# Substitutions in a nanobody directed at a Bacillaceae aldolase

The N-terminal methionine of the target, an aldolase from Bacillaceae, offered both a flexible hydrophobic side chain and a backbone available for hydrogen bonding. It led into a β-strand at a site built mostly of strands. The sequence used may represent a single domain of the protein.

Target sequence: MLVTKVTVKLHRGLQARNTALFVDKACSFTSDVILSKSGISSDGKKLMRVMDLNVKDGDEIMLMVNGCDEHVTFDTLKSFLLDE

Starting nanobody (VHH): EVQLVESGGGLVQAGGSLRLFCAASGFTVSDYNMAWLRQAPGKRREWVAMIWTEGVIFYADSVKDRFTISRDNAKNTVSLQMNSLKPEDTAIYFCAATRPRQTFTSDDADHWGQGTQVTVSS

Structure prediction before any mutation:
């Protein structure tokens, strides 16, 4: 299990297209993915759940990844949130 | 001296409940990220539940909606309420404490308890 705080660096945050891109990446891995903002957690593989978090550019969120491929999953999703 | 002491383990039938306790000494539980992990025979230690200093709680999918982590700052304890227990929940359960940091791994705890055995019979 890997957990980190991430300050999001996406121009439009996790809205519409960025949420769809994030969820598609998360679904390509077997590890569990959880996002948390302000104490509210959502399944990172569920499009509507991620949209409901209303993650904006500059928001601090928590990314949790747990599974057999957790290292590649964590690095990929963290890099996406940081626009790297 | 820093110590974590787990208690509340035992034998229980499938569908039953147990409550585990972790008593901390030498530090304040609210200043640490507190976690429960478990290790079944012949398996790697796996994460179960975590409560962050900010009060954010995470659960492993295998225990979500069945287990509840809580923190009692007055008693300086963390507890794990385990409901609807299954034979696959059989393991040694460990309490762990980690100082707040930007990135955390379940294998990078600063303090560990000795563990308490939970056995769920079918």
């Amino acid at each position: 299990m890997l957990v980190t705080k991430v300050t999001v660096k996406l121009h439009r945050g996790l809205q519409a297209r960025n949420t769809a891109l994030f969820v598609d990446k998360a679904c390509s891995f077997t590890s569990d993915v959880i996002l948390s903002k302000s104490g509210i957690s959502s399944d990172g593989k569920k499009l509507m759940r991620v949209m409901d978090l209303n993650v904006k550019d500059g928001d601090e969120i928590m990314l949790m990844v747990n599974g057999c491929d957790e290292h590649v999953t964590f690095d990929t999703l963290k890099s996406f949130l940081l626009d790297e | 001296e820093v110590q974590l002491v787990e208690s509340g383990g035992g034998l229980v039938q499938a569908g039953g409940s147990l409550r585990l306790f972790c008593a901390a000494s030498g530090f304040t539980v609210s200043d640490y990220n507190m976690a429960w992990l478990r290790q079944a025979p012949g398996k790697r230690r796996e994460w179960v539940a975590m409560i962050w200093t900010e009060g954010v709680i995470f659960y492993a999918d295998s225990v979500k909606d069945r287990f509840t982590i809580s923190r009692d700052n007055a008693k300086n304890t963390v507890s794990l309420q385990m409901n609807s227990l299954k034979p696959e929940d059989t393991a040694i359960y460990f309490c762990a404490a980690t100082r707040p940091r930007q990135t955390f791994t379940s294998d990078d705890a600063d303090h560990w308890g000795q563990g308490t055995q939970v056995t769920v019979s079918s």

All structures and outcomes were computed rather than measured, with each effect taken from a comparison of predicted interfaces. Numbering ran sequentially along each chain and followed no antibody scheme.

In the starting model, the binder's CDR3 ran along target residues M1 to K5, while CDR2 and framework residue W47 covered a surface that included the target's M62 and M64. Each mutant was made from, and compared with, the best design so far, termed the incumbent.

## F58V

Shortening CDR2 residue F58 to valine was predicted to be harmless but brought no gain, so the incumbent stayed. The phenylalanine had rested on target residues I34, S36, M62 and M64. The mutant could not be positioned reliably, leaving the tolerance unexplained.

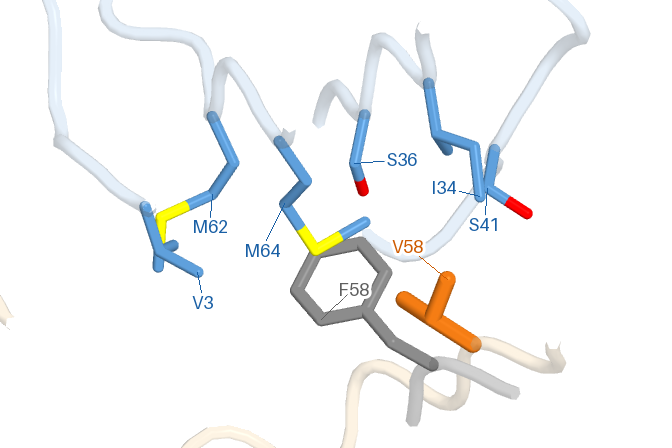
F58V near target V3, I34, S36, S41, M62 and M64, with the old side chain gray, the new one orange and target residues blue. The close-ups each come from a single predicted structure, whose polar contacts are dashed; the discussion ignores those that don't recur across predictions.

## W52S

The CDR2 substitution W52S was predicted to be very helpful, and this mutant became the incumbent. Tryptophan had lain against the target's V3, K5 and M62, whereas serine only grazed M62. Elsewhere, binder F104 lost its packing with target M1, and binder D107 approached the like-charged target E70. A large gain despite reduced contact suggested that the bulky indole had fitted poorly.

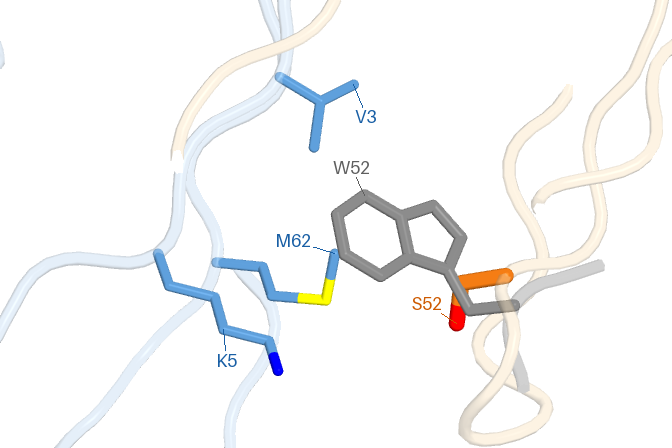
W52S beside target V3, K5 and M62.

## E54A and F58I

Together, E54A and F58I in CDR2 were predicted to be severely harmful and were discarded. Binder E54 had formed a salt bridge with target K5, and F58 had covered target I34, S36, M62 and M64. The new arrangement was uncertain. Removal of the carboxylate may have contributed, but neither substitution was tested alone.

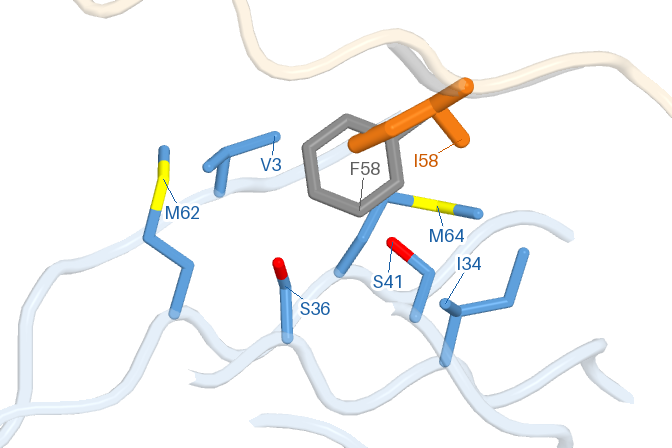
F58I laid onto the incumbent's pose, with target V3, I34, S36, S41, M62 and M64.

## T105S

In CDR3, T105S was predicted to be helpful and was carried forward. Threonine had hydrogen-bonded to the backbone of target M1, while serine made only glancing contact with M1 and its neighbour L2. These contacts did not explain the gain, although losing the branching methyl group may have eased the loop's fit.

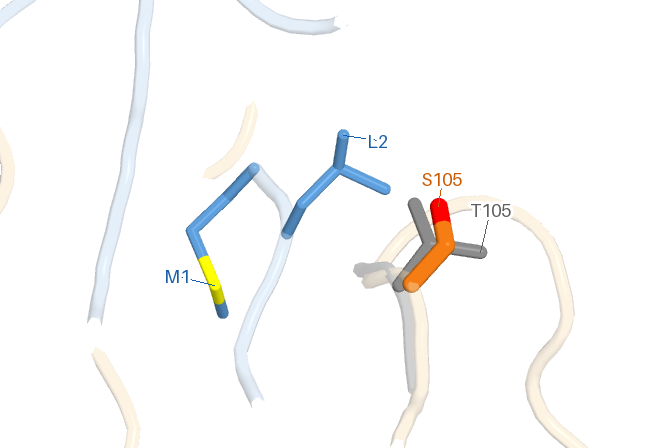
T105S beside target M1 and L2.

## D110T

Replacing D110 with threonine was predicted to be very harmful, and the incumbent was retained. This CDR3 aspartate had no consistent contact with the target, and the mutant gave no dependable pose. An indirect role in shaping the loop was possible but not demonstrated.

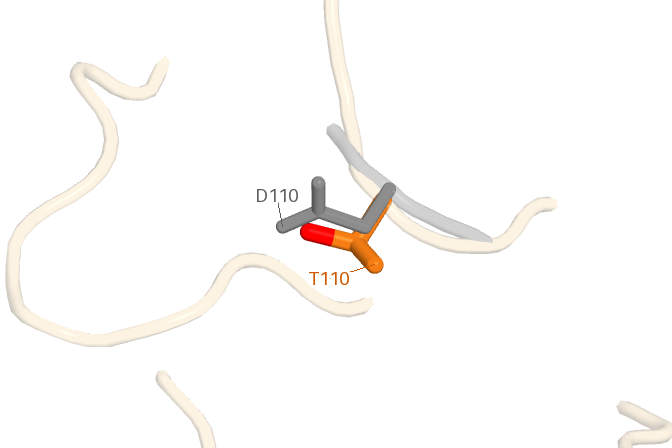
D110T laid onto the incumbent's pose, with no target residue near enough to draw.

## F104H

F104H was rejected, as it was predicted to be strongly harmful. The CDR3 phenylalanine had both packed against target V3 and shared a backbone hydrogen bond with it, whereas histidine could not be placed with confidence. Its smaller, more polar ring probably suited the hydrophobic valine less well.

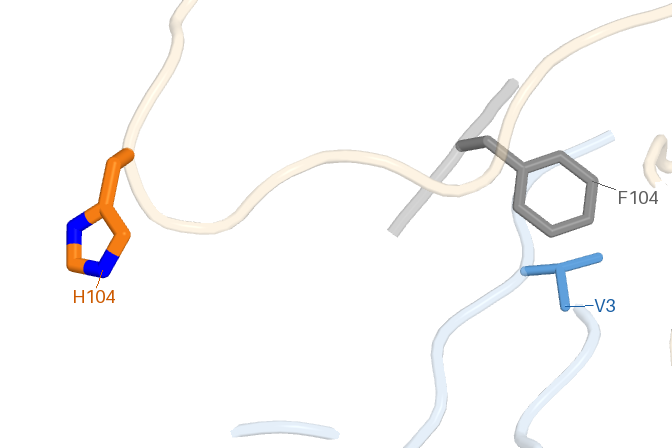
F104H laid onto the incumbent's pose beside target V3.

## T103V

The CDR3 mutant T103V was predicted to be very harmful and was not kept. Threonine had hydrogen-bonded to target T4 and lain against both T4 and the target's helical F74. Valine kept only the F74 contact. Binder Q102 also lost its backbone pairing and packing with target K5, and binder K64 neared the like-charged target R49.

New hydrogen bonds, from Q102 to target T4 and from binder S105 to the backbone of target M1, evidently did not compensate. Because valine resembles threonine in shape, the missing hydroxyl was the likely cause.

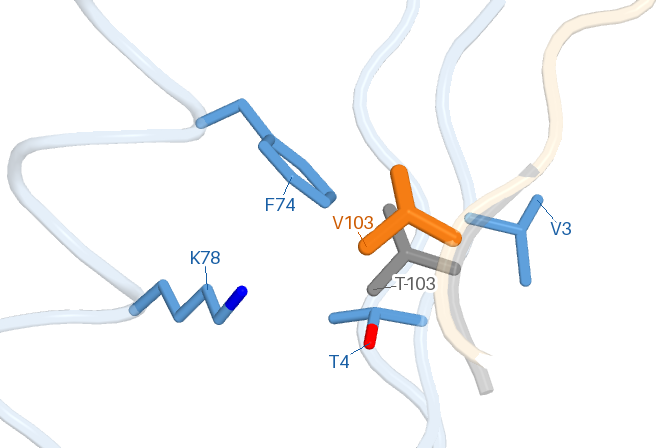
T103V among target V3, T4, F74 and K78.

## E54D

Shortening E54 to aspartate was predicted to be harmless, without displacing the incumbent. Either acid formed a salt bridge from CDR2 to target K5, suggesting that this pairing could accommodate a side chain shorter by one methylene group.

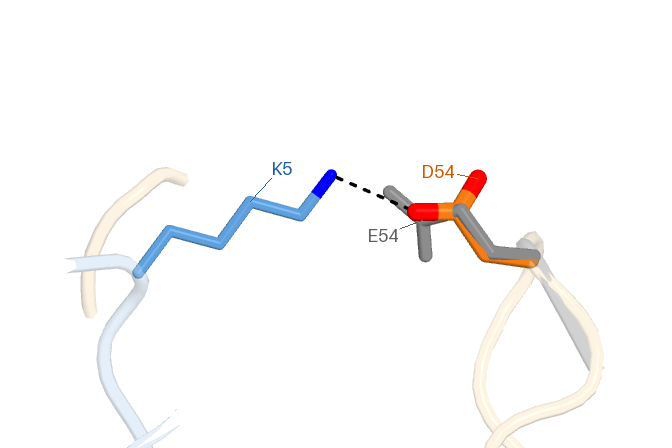
E54D beside target K5.

## E54D and S106V

The combination of E54D and S106V was predicted to be harmless, and the incumbent stood. D54 preserved the salt bridge to target K5. In CDR3, V106 retained serine's backbone pairing and packing with target M1 but lacked its side-chain hydrogen bond, so that hydroxyl appeared dispensable.

Nearby, binder M50 gained contact with target M64, and binder F58 with target S41. Binder V56 moved from target M62 to G39, while binder W47 parted from target N66.

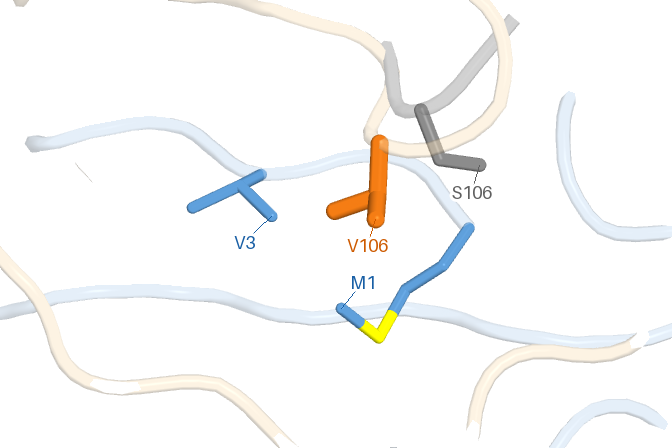
S106V beside target M1 and V3.

## S52L and F58V

Paired in CDR2, S52L and F58V were predicted to be helpful, and both entered the incumbent. Leucine packed against target M62, which serine had only brushed. V58 kept target I34 and M64 but gave up S36 and M62. Binder W47, V56 and Q102 lost packing with target M64, M62 and K5, respectively.

A medium-sized aliphatic residue at position 52 plausibly suited the methionine surface. F58V alone had been neutral, but that was alongside W52, so the gain could not be assigned to either substitution.

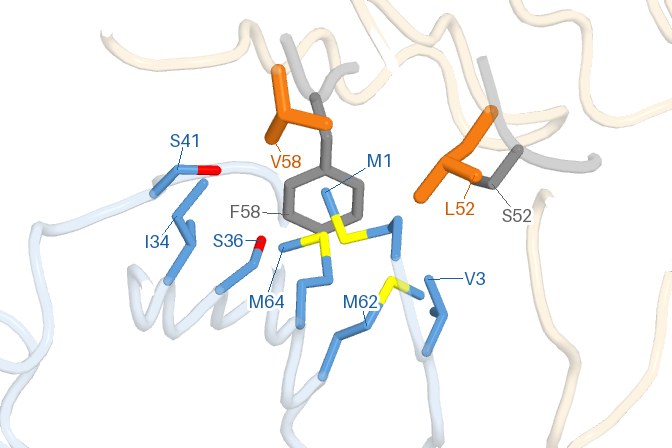
S52L and F58V with target M1, V3, I34, S36, S41, M62 and M64.

## S106K

Lysine in place of S106 was predicted to be severely harmful and was set aside. Serine had held target M1 through packing and through backbone and side-chain hydrogen bonds, whereas lysine scarcely reached it. The pose shifted, separating binder V58 from target I34 and binder D61 from target D32. Since valine had been tolerated, lysine's length or charge was a likelier cause than loss of the hydroxyl.

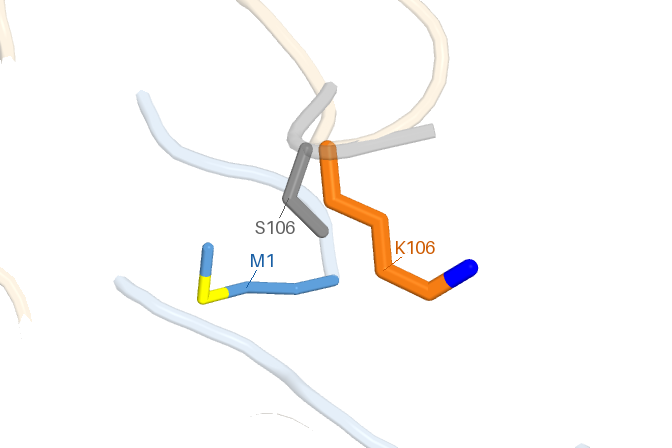
S106K beside target M1.

## M50W and S106M

The double substitution M50W and S106M was predicted to be very harmful, leaving the incumbent unchanged. M50 in CDR2 and S106 in CDR3 had both adjoined target M1, and neither replacement had a reliable position. Added bulk may have crowded the target's N-terminus, although the individual effects were not separated.

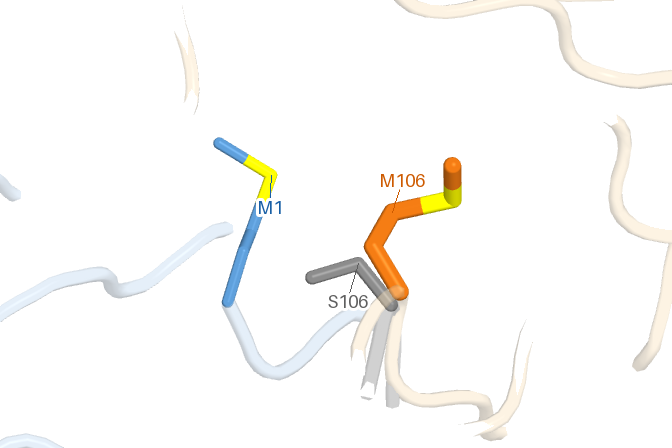
S106M beside target M1.

## E54K

The charge reversal E54K was predicted to be harmful and was dropped. In this incumbent, the glutamate made only marginal contact with target K5 and M62. Lysine placed a positive charge near K5, and packing was lost between binder L52 and target M62 and between binder D61 and target D32. Electrostatic repulsion was a reasonable explanation, consistent with the tolerance of aspartate.

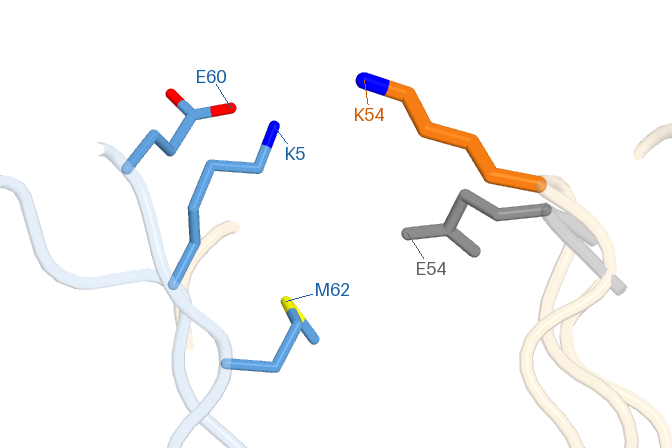
E54K near target K5, E60 and M62.

## L52Y and S106D

Introduced together, L52Y and S106D were predicted to be strongly harmful, and neither was retained. L52 had lain on target M62 and S106 had bonded to target M1, but the mutant's placement was unresolved. A poorly fitting aromatic ring at 52 or a charge at 106 would each have agreed with earlier mutants, so the cause remained open.

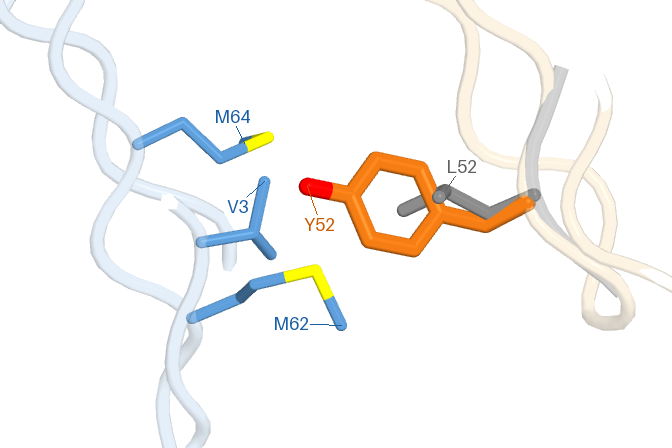
L52Y laid onto the incumbent's pose, with target V3, M62 and M64.

## T103V in the L52 and V58 background

On the updated incumbent, T103V was again predicted to be very harmful and was discarded. This time valine preserved the packing with target T4 and F74, and only the hydrogen bond to T4 disappeared. That strengthened the inference that the hydroxyl mattered beyond shape alone.

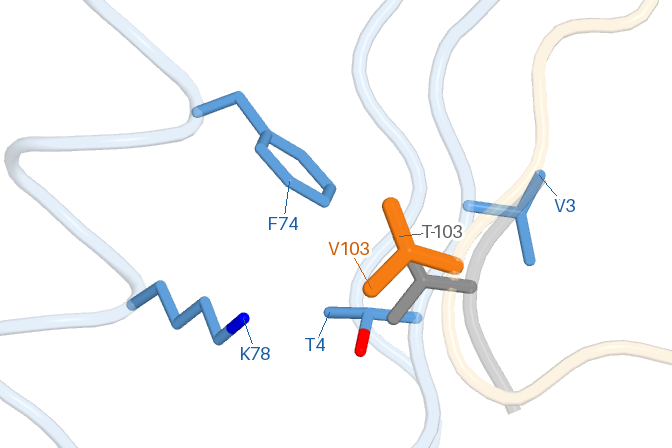
T103V with target V3, T4, F74 and K78.

## D108N

Neutralizing CDR3 residue D108 to asparagine was predicted to be helpful, giving a new incumbent. Neither side chain contacted the target consistently, but the interface rearranged. Binder M50 and L52 gained packing with target V3 and M64, respectively, and the backbone of binder P100 hydrogen-bonded to target T4.

Binder V58 left target I34 and M64, and binder D61 no longer sat near the like-charged target D32. The benefit was presumably indirect, arising from loop conformation or reduced negative charge.

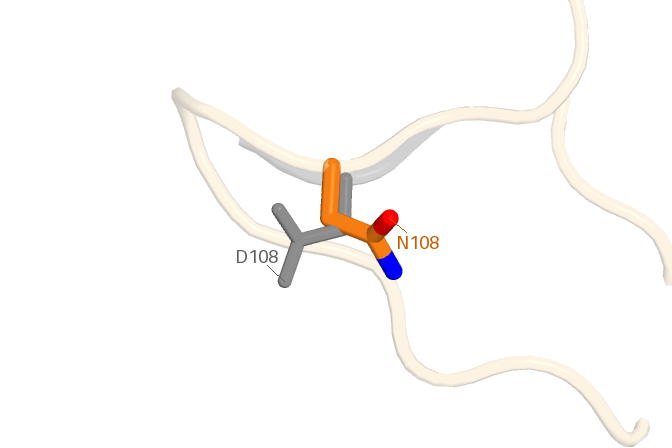
D108N with the old binder laid onto the new pose and no target residue near enough to draw.

## E54D in the N108 background

Here too, E54D was predicted to be harmless, and the incumbent remained. The glutamate now reached a target loop, hydrogen-bonding to the backbone of S38 and G39 and leaning on S38. Aspartate kept the G39 bond, packed against G39 and bonded to target S36. Binder L52 gained contact with target V3, while binder P100 lost target M62. These exchanges appeared to balance.

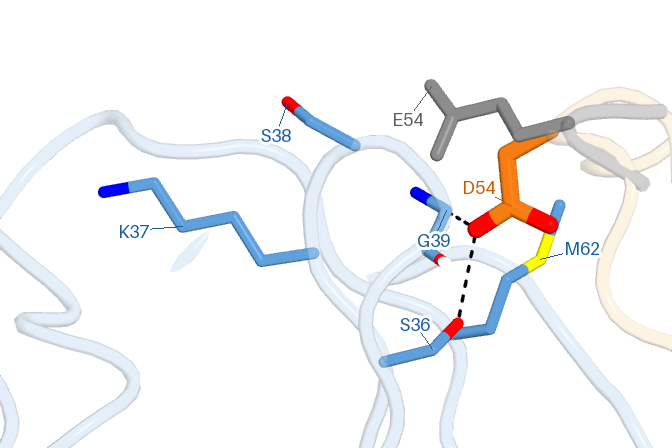
E54D near target S36, K37, S38, G39 and M62.

## E54D and Q102H

Combining E54D with Q102H in CDR3 was predicted to be helpful, and both were adopted. D54 again traded target S38 for S36 while holding G39, and binder P100 again lost target M62. H102 made the same backbone hydrogen bond to target T4 as glutamine had. Because E54D alone was neutral on this incumbent, the gain pointed to histidine, alone or in concert with D54, although the contacts did not reveal why.

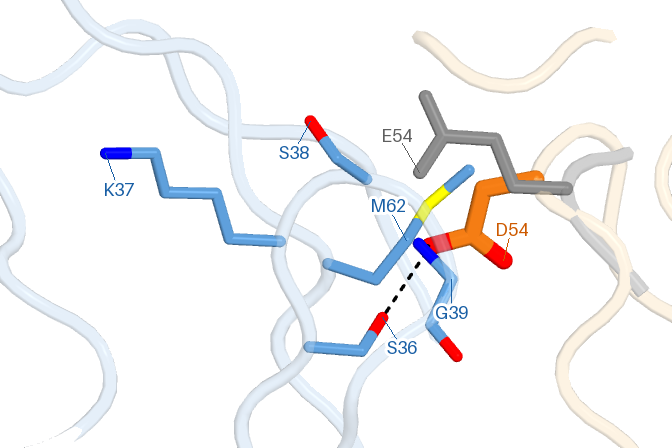
E54D in the double mutant, with target S36, K37, S38, G39 and M62.

## The design carrying W52L, E54D, F58V, Q102H, T105S and D108N

This last mutant was the best overall. It was predicted to be far better than the starting nanobody, and its interface was modelled with confidence.

Final sequence: EVQLVESGGGLVQAGGSLRLFCAASGFTVSDYNMAWLRQAPGKRREWVAMILTDGVIVYADSVKDRFTISRDNAKNTVSLQMNSLKPEDTAIYFCAATRPRHTFSSDNADHWGQGTQVTVSS

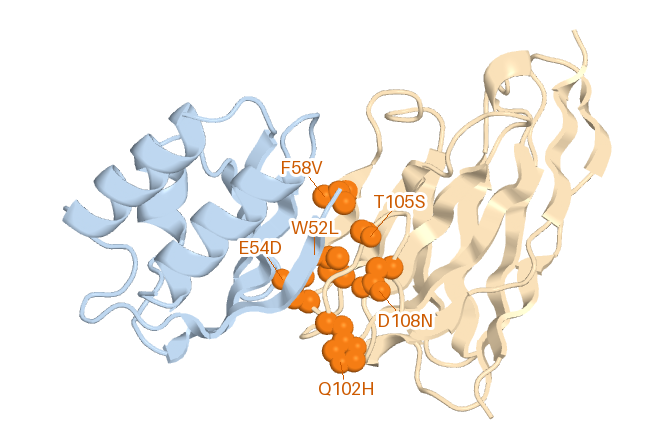
The final complex, with the target pale blue, the binder pale orange and side chains that differ from the start as orange spheres.

## What the predictions favored

The predictions favored a CDR3 laid along the target's first strand. In the final model, binder F104 and P100 paired backbone to backbone with target V3 and K5, and the backbone of binder residues 100 to 102 bonded to target T4. Binder R101 added a hydrogen bond to target T7 and a salt bridge to target E60. Hydrophobic phenylalanine was preferred at 104, against target M1 and V3. Threonine was preferred at 103, although it ultimately showed only packing with target F74.

On the adjoining surface, binder W47 met target M1 and N66, M50 met target V3, and V56 met target G39 and S41. Nonaromatic residues fared best at 52, where leucine covered target V3, M62 and M64. Either acid served at 54, and position 58 needed no ring. Serine at 105, asparagine at 108 and histidine at 102 (alongside D54) were also favored, without a clear explanation from their own contacts.

The predictions disfavored tryptophan at 52, lysine at 54 or 106, valine at 103, histidine at 104 and threonine at 110. They also argued against enlarging positions 50 and 106 together, and for keeping 106 compact and uncharged beside the target's N-terminal methionine.